# Mutating a minibinder against ATP synthase subunit delta

The target was ATP synthase subunit delta from *Bacillus thuringiensis*.

Target sequence: MSNGIVAKRYAVALFKIAKEKHVLEMFEEELRLVQNVYEKNGELHSFLTQPNISKEQKKTFLANVFGSVSESILNTLYILIDNKRIDILSDIANEYVVLANEERNVADATVYSTRLLSEEEKLNIAEAFAKRTGKDAIRVKNVVDEDLLGGIKVRIGNRIYDGSLQGKLARIQRELMKNR

Starting binder sequence: SAVEFLIRLVREYLDLFRALGGDLDKVEELFDEFLEENFEEFFGEDPELLRRLFRRRRRRRRR

Structure prediction before any mutation:
Amino acid sequence: MSNGIVAKRYAVALFKIAKEKHVLEMFEEELRLVQNVYEKNGELHSFLTQPNISKEQKKTFLANVFGSVSESILNTLYILIDNKRIDILSDIANEYVVLANEERNVADATVYSTRLLSEEEKLNIAEAFAKRTGKDAIRVKNVVDEDLLGGIKVRIGNRIYDGSLQGKLARIQRELMKNR
Amino acid sequence: SAVEFLIRLVREYLDLFRALGGDLDKVEELFDEFLEENFEEFFGEDPELLRRLFRRRRRRRRR
């Protein structure tokens, strides 16, 4: 029915297999690989969706190009061809990542800064926010935003932790209360 | 990178597919030659990915 609901079903099935086989990270890497190739190649999308090309021809193509991924991933691609749902591939990959992150008690954080952060700075931020959020680990992606008005901004899910102006105000308030 | 490697495989396969009118036997033969001729370059980029690809191809070439 909804592409999101259907994509989640495929992702849950792959996630269960990956847990059983202890290959959660490997399936994630393979799904991201297939997703990236699919999204970056419009000719690939066109080929896989053409009605004049037989299902056998499409599956043979997939076997030749994506033969390096796990059998579970390749078989999922075959099923998507059979059901004419190859367009939900990116949604499947995204839903799988959500499930895998929840299992590992991990969150992704986008860290905006005015200059590129060092690996040490990223590690310190990851550690601080893991503690703050109750997660075992935070995976940091640094994005330089030269228009940022000083400090850093951290996005985790729908939450934003702005250490620029708001942090400054909180510090001033604490200093006033402390001197009382 | 693995993404760049697979994009090259996509391009080569689709070029062969169009040139050969979708003849799977001819496409497969020439695609095998492409992989063999470029083996060392591809091995240098991602040996594990290439190894998995060749292993699956041997299983598929059952006579």

All structures and binding outcomes here were predicted by a model, and none was measured experimentally.

## Round 1: D15R, E33R, L35V

The binder mutations D15R, E33R and L35V were predicted to be tolerated, with no clear gain. Position 15 in helix 1 and positions 33 and 35 in helix 2 made no lasting contact with the target before or after, which may explain why even charge reversals mattered little. The starting sequence remained the working design.

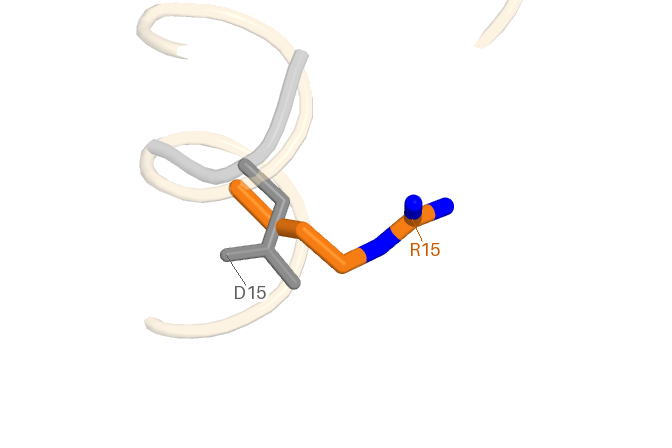
D15R, with the old side chain in gray and the new in orange; target residues, blue in these close-ups, were too distant to draw here. In every panel, a dashed line is a polar contact in that particular model; the text counts only contacts that most of the models share.

## Round 2: G22L, L53T

Together, G22L and L53T were computed to be strongly unfavorable and were discarded. The binder's loop residue G22 had hydrogen-bonded through its backbone to target Q57, while L53 in helix 3 had rested against target G67. Afterward, the model could not place the binder reliably. The loop may need glycine's flexibility, or threonine may have weakened the helix.

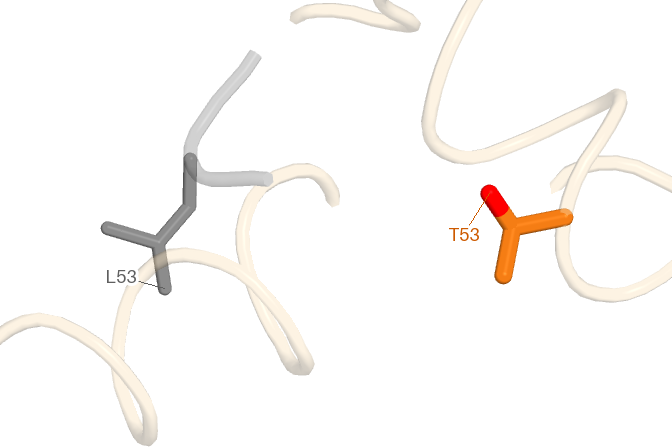
L53T, with the old binder overlaid on the new pose and no target residue near enough to draw.

## Round 3: I7M, L9F

With I7M and L9F, the design was far less likely to bind, by the model. In binder helix 1, I7 had touched target V37 and L9 had touched target V65. Both replacements were still hydrophobic, yet the variant had no dependable pose, leaving no new contacts to explain the loss. The working design stayed unchanged.

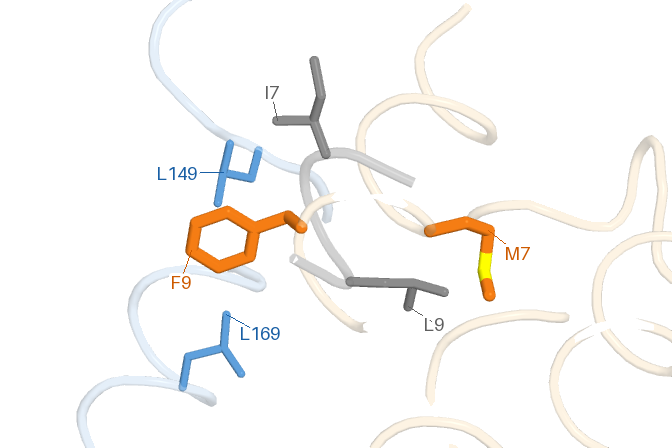
L9F and I7M, with the old binder overlaid on the new pose and target L149 and L169 drawn.

## Round 4: I7M, Y13W

Pairing I7M with Y13W was predicted to be advantageous, and both entered the working design. Binder M7 kept the contact with target V37 and also reached K40. Binder Y13 had lain against target F61 and N64; tryptophan retained those, added target F47, T60 and V65, and hydrogen-bonded to N64. Its broader ring plausibly covered this partly aromatic patch better, although neither mutation was tested alone.

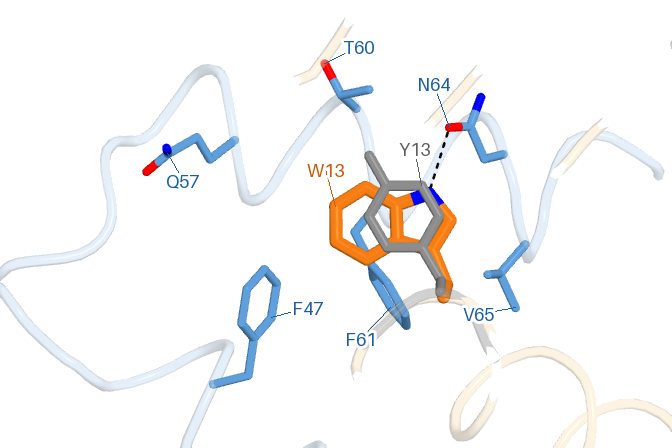
Y13W among target F47, Q57, T60, F61, N64 and V65.

## Round 5: F5V, F54L, R55E

The combination of F5V, F54L and R55E was computed to be slightly favorable and was carried forward. None of these positions, in binder helices 1 and 3, engaged the target steadily in either form, so the effect was probably indirect. Elsewhere, binder R52 regained a salt bridge to target E30, while binder W13 lost its hydrogen bond to target N64.

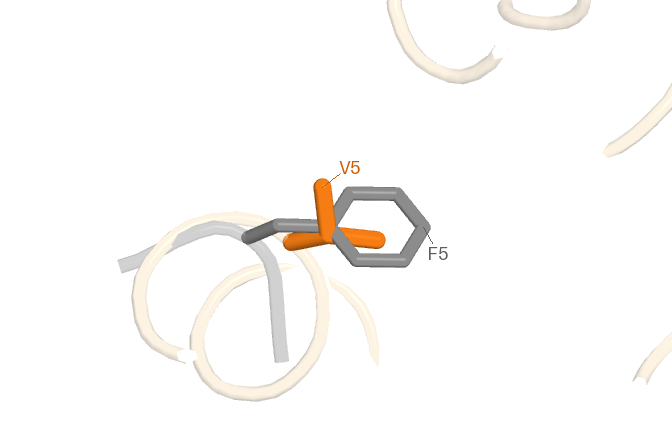
F5V, with no target residue close enough to show.

## Round 6: V10F, R56L

V10F and R56L were jointly predicted to be severely damaging and were dropped. Binder V10 had nestled against target L44, F61 and V65, and binder R56 had hydrogen-bonded to the backbone of target G67 and V69. No reliable pose survived the change. Phenylalanine may have overfilled a valine-sized space, and leucine's side chain cannot donate hydrogen bonds; either could account for the result.

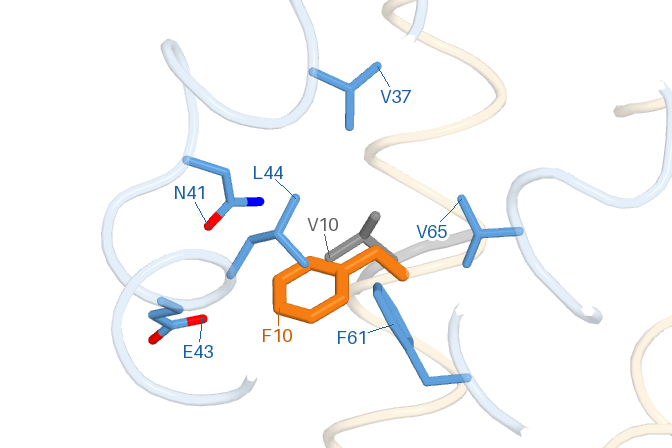
V10F beside target V37, N41, E43, L44, F61 and V65.

## Round 7: L9M, L49Q

By the model, L9M with L49Q made the design less likely to bind, so neither was kept. Binder M9 still touched target V65, and Q49 in binder helix 3 stayed against target S68 while adding a hydrogen bond to it. These local contacts did not explain the decline, though the loss of binder R52's salt bridge to target E30 may have contributed.

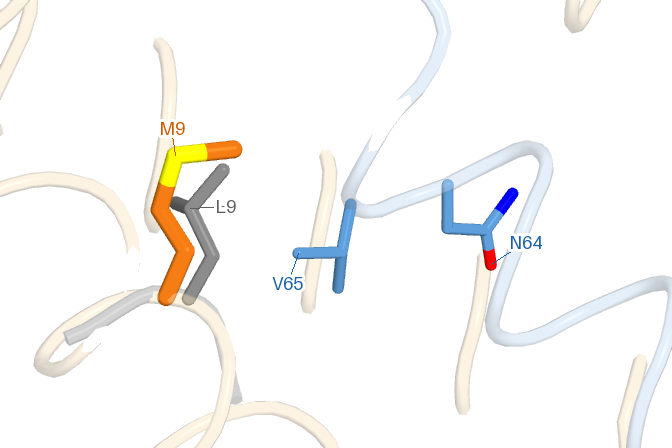
L9M next to target N64 and V65.

## Round 8: L6W, L9I

L6W and L9I together were computed to be roughly neutral, leaving the working design as it was. Binder L6 had contacted target L33, V37 and F66, whereas tryptophan met L33 and V65. Isoleucine at binder position 9 only grazed target V65, where leucine had packed. Gains elsewhere, including a restored hydrogen bond from binder W13 to target N64, may have offset the losses.

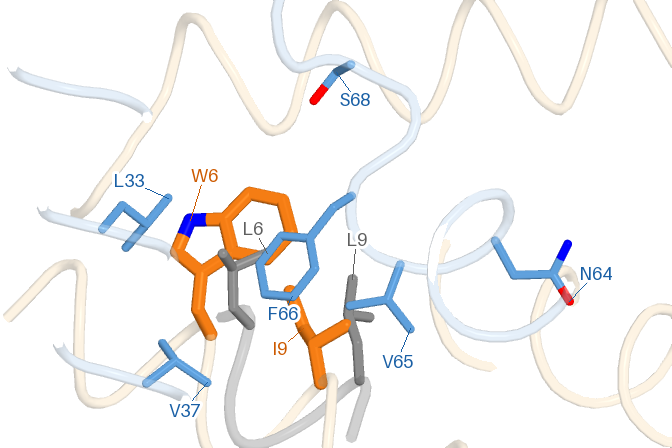
L6W and L9I with target L33, V37, N64, V65, F66 and S68.

## Round 9: M7S, L9F

M7S combined with L9F was predicted to be advantageous, giving a new working design. Binder M7 had leaned on target V37, K40 and N41; serine exchanged that packing for a hydrogen bond to N41, whose amide suits a hydroxyl partner. Binder F9 kept leucine's contact with target V65. L9F had fared very badly alongside M7 in round 3, suggesting that its effect depended on context, although other positions had also changed since then.

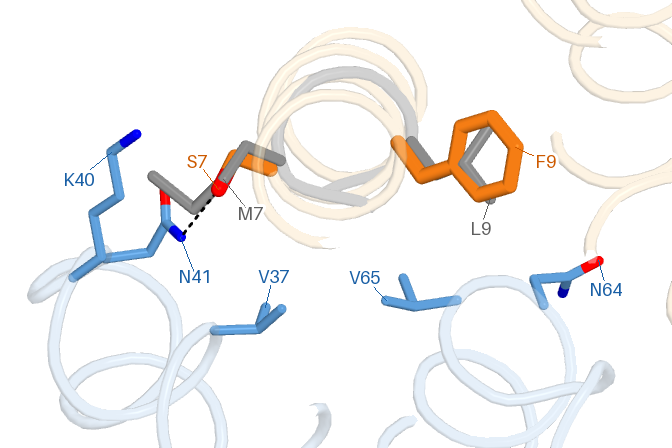
M7S and L9F with target V37, K40, N41, N64 and V65.

## Round 10: L14W, F17Y, L24Y

The set L14W, F17Y and L24Y was computed to be highly unfavorable and was rejected. Binder position 14 kept target E43 and F47 but traded F61 for S46. Position 17 left target F47 and Q57 and picked up Q50, while position 24, in helix 2, moved from target E56 and T60 toward F47 and I53. The whole binder shifted, taking its W13 off target T60 and N64 and bringing its D15 near the like-charged target E43. The larger side chains probably did not fit the earlier arrangement.

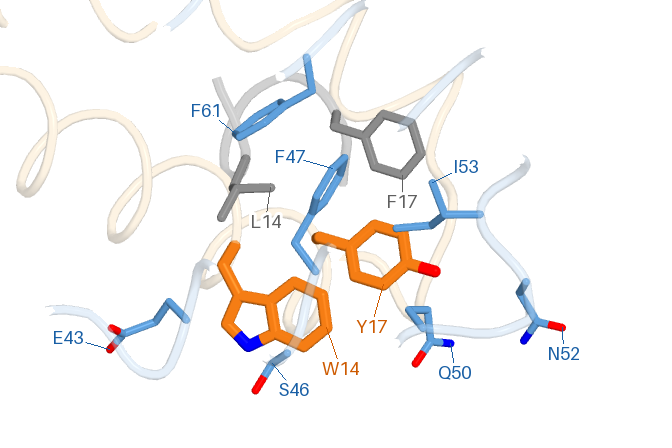
L14W and F17Y with target residues including E43, S46, F47, Q50, I53 and F61.

## Round 11: L53Q, R57I

After L53Q and R57I, the design was about as likely to bind as before, by the model, and neither was adopted. In binder helix 3, Q53 kept leucine's contact with target G67 and added hydrogen bonds to the backbone of target N64, G67 and S68. Binder I57 lost arginine's hydrogen bond to target N64 and found no steady partner. The effects may have cancelled, or both may have been small.

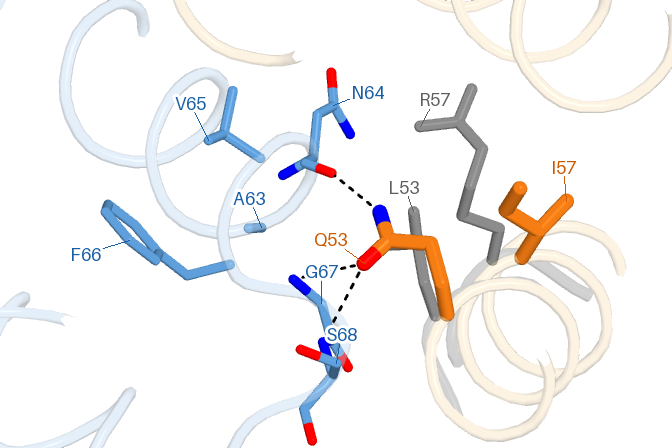
L53Q and R57I along target residues A63 to S68.

## Round 12: E12R, L53Q

E12R with L53Q was predicted to be tolerated, without displacing the working design. Position 12 in binder helix 1 had no stable target contact with either charge. Binder Q53 formed the same backbone hydrogen bonds, this time with R57 retained, so they appeared to add little. A new hydrogen bond often just replaces one made with water.

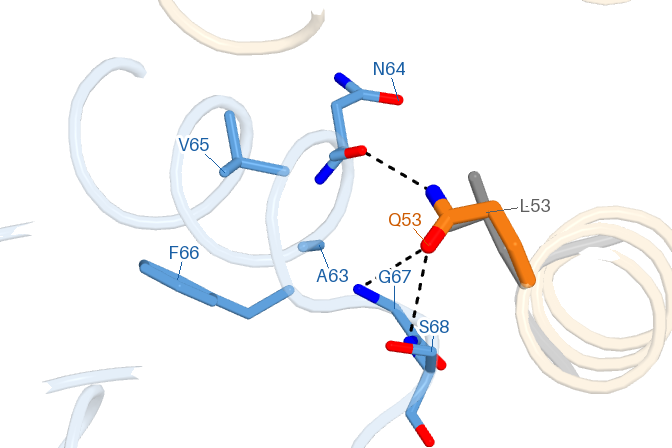
L53Q beside target residues A63 to S68.

## Round 13: S7M, L53Q

The pair S7M and L53Q was computed to be unfavorable and was set aside. Binder Q53 again bonded to the target backbone, while binder M7 gave up serine's hydrogen bond to target N41 and resumed packing against V37, K40 and N41. Because L53Q had twice appeared in neutral variants, methionine was the likelier cause. This fitted rounds 3 and 9 in suggesting that a binder carrying F9 did better with serine at position 7.

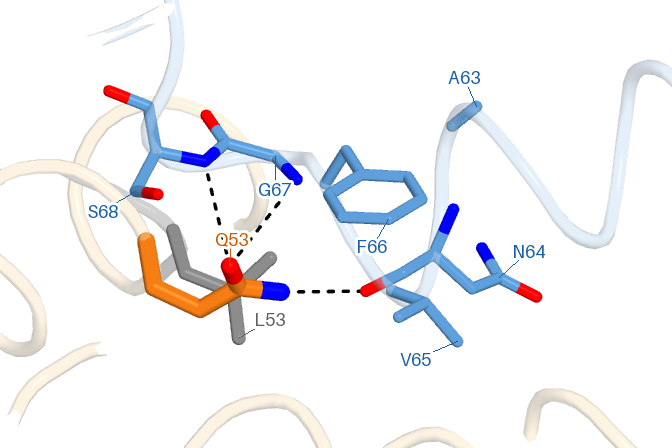
L53Q with the target stretch from A63 to S68.

## Round 14: A2I, V3W, F17Y

Introducing A2I, V3W and F17Y was predicted to be very damaging, and the working design was retained. In binder helix 1, A2 had touched target L33, V3 had only brushed the nearby target surface, and F17 had sat against target F47, I53 and Q57. The new placement was too uncertain to interpret. Extra bulk at the start of the helix or the added hydroxyl at position 17 might have been responsible.

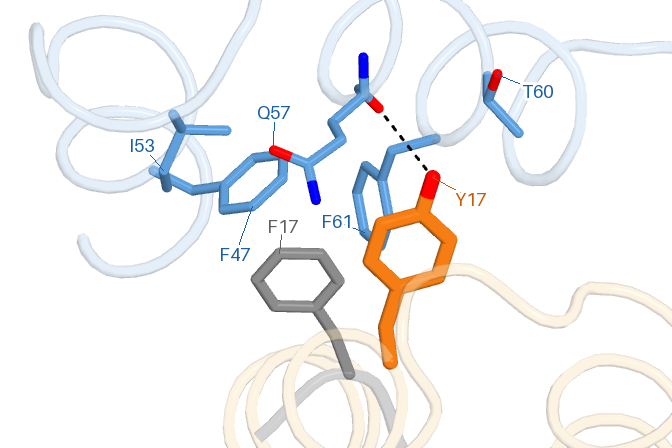
F17Y with target F47, I53, Q57, T60 and F61.

## Round 15: A2I, L14Y

A2I and L14Y left the design much less likely to bind, by the model, and were not kept. Binder position 2 still contacted target L33, but position 14 exchanged target F61 for S46. As in round 10, the binder shifted, its W13 lost target T60 and N64, and its D15 approached target E43. The repetition suggested that a large ring at position 14 displaced the helix, though A2I could not be cleared.

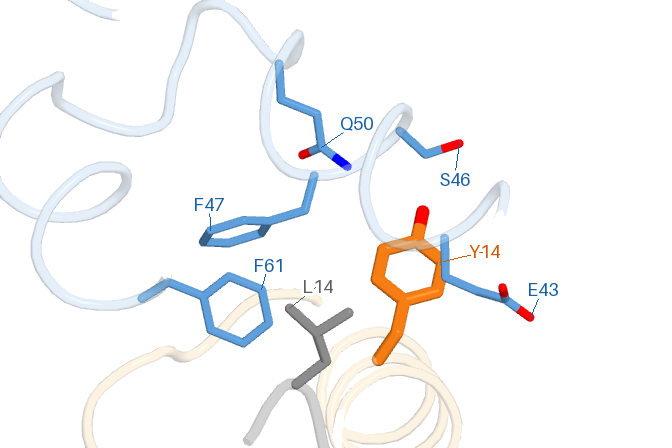
L14Y with target E43, S46, F47, Q50 and F61.

## The final design

The best design came from round 9 and carried F5V, I7S, L9F, Y13W, F54L and R55E. By the model, it was far more likely to bind than the starting design, and its interface was predicted with confidence.

Final binder sequence: SAVEVLSRFVREWLDLFRALGGDLDKVEELFDEFLEENFEEFFGEDPELLRRLLERRRRRRRR

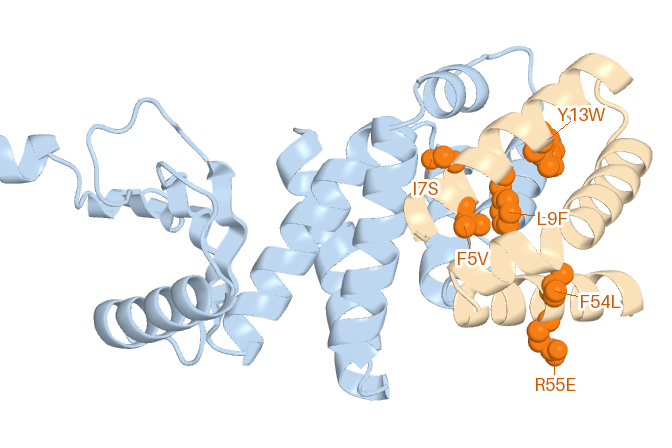
The final complex, with the target in pale blue, the binder in pale orange and side chains that differ from the start as orange spheres.

## What the predictions favored

The predictions favored a closely fitted hydrophobic face on binder helix 1, with L6, F9, V10, W13, L14 and F17 covering target L33, V37, L44, F47, F61 and V65. The clearest gains came from pairs of mutations, one placing a broad aromatic at binder position 13 and the other combining a small hydrogen-bonding residue at 7 with phenylalanine at 9.

Polar contacts surrounded this face. The backbone of binder G22 bonded to target Q57, binder E28 and R57 to target N64, binder R52 to target E30, and binder R56 to target E71 and the backbone of G67 and V69. Extra hydrogen bonds from binder position 53 brought no evident benefit.

The predictions argued against large aromatics at binder position 14 and against M7 alongside F9. They also disfavored variants with more bulk at 2, 3 or 10, tyrosine at 17 or 24, threonine at 53, or leucine in place of G22 or R56, although these changes were tested only in combinations.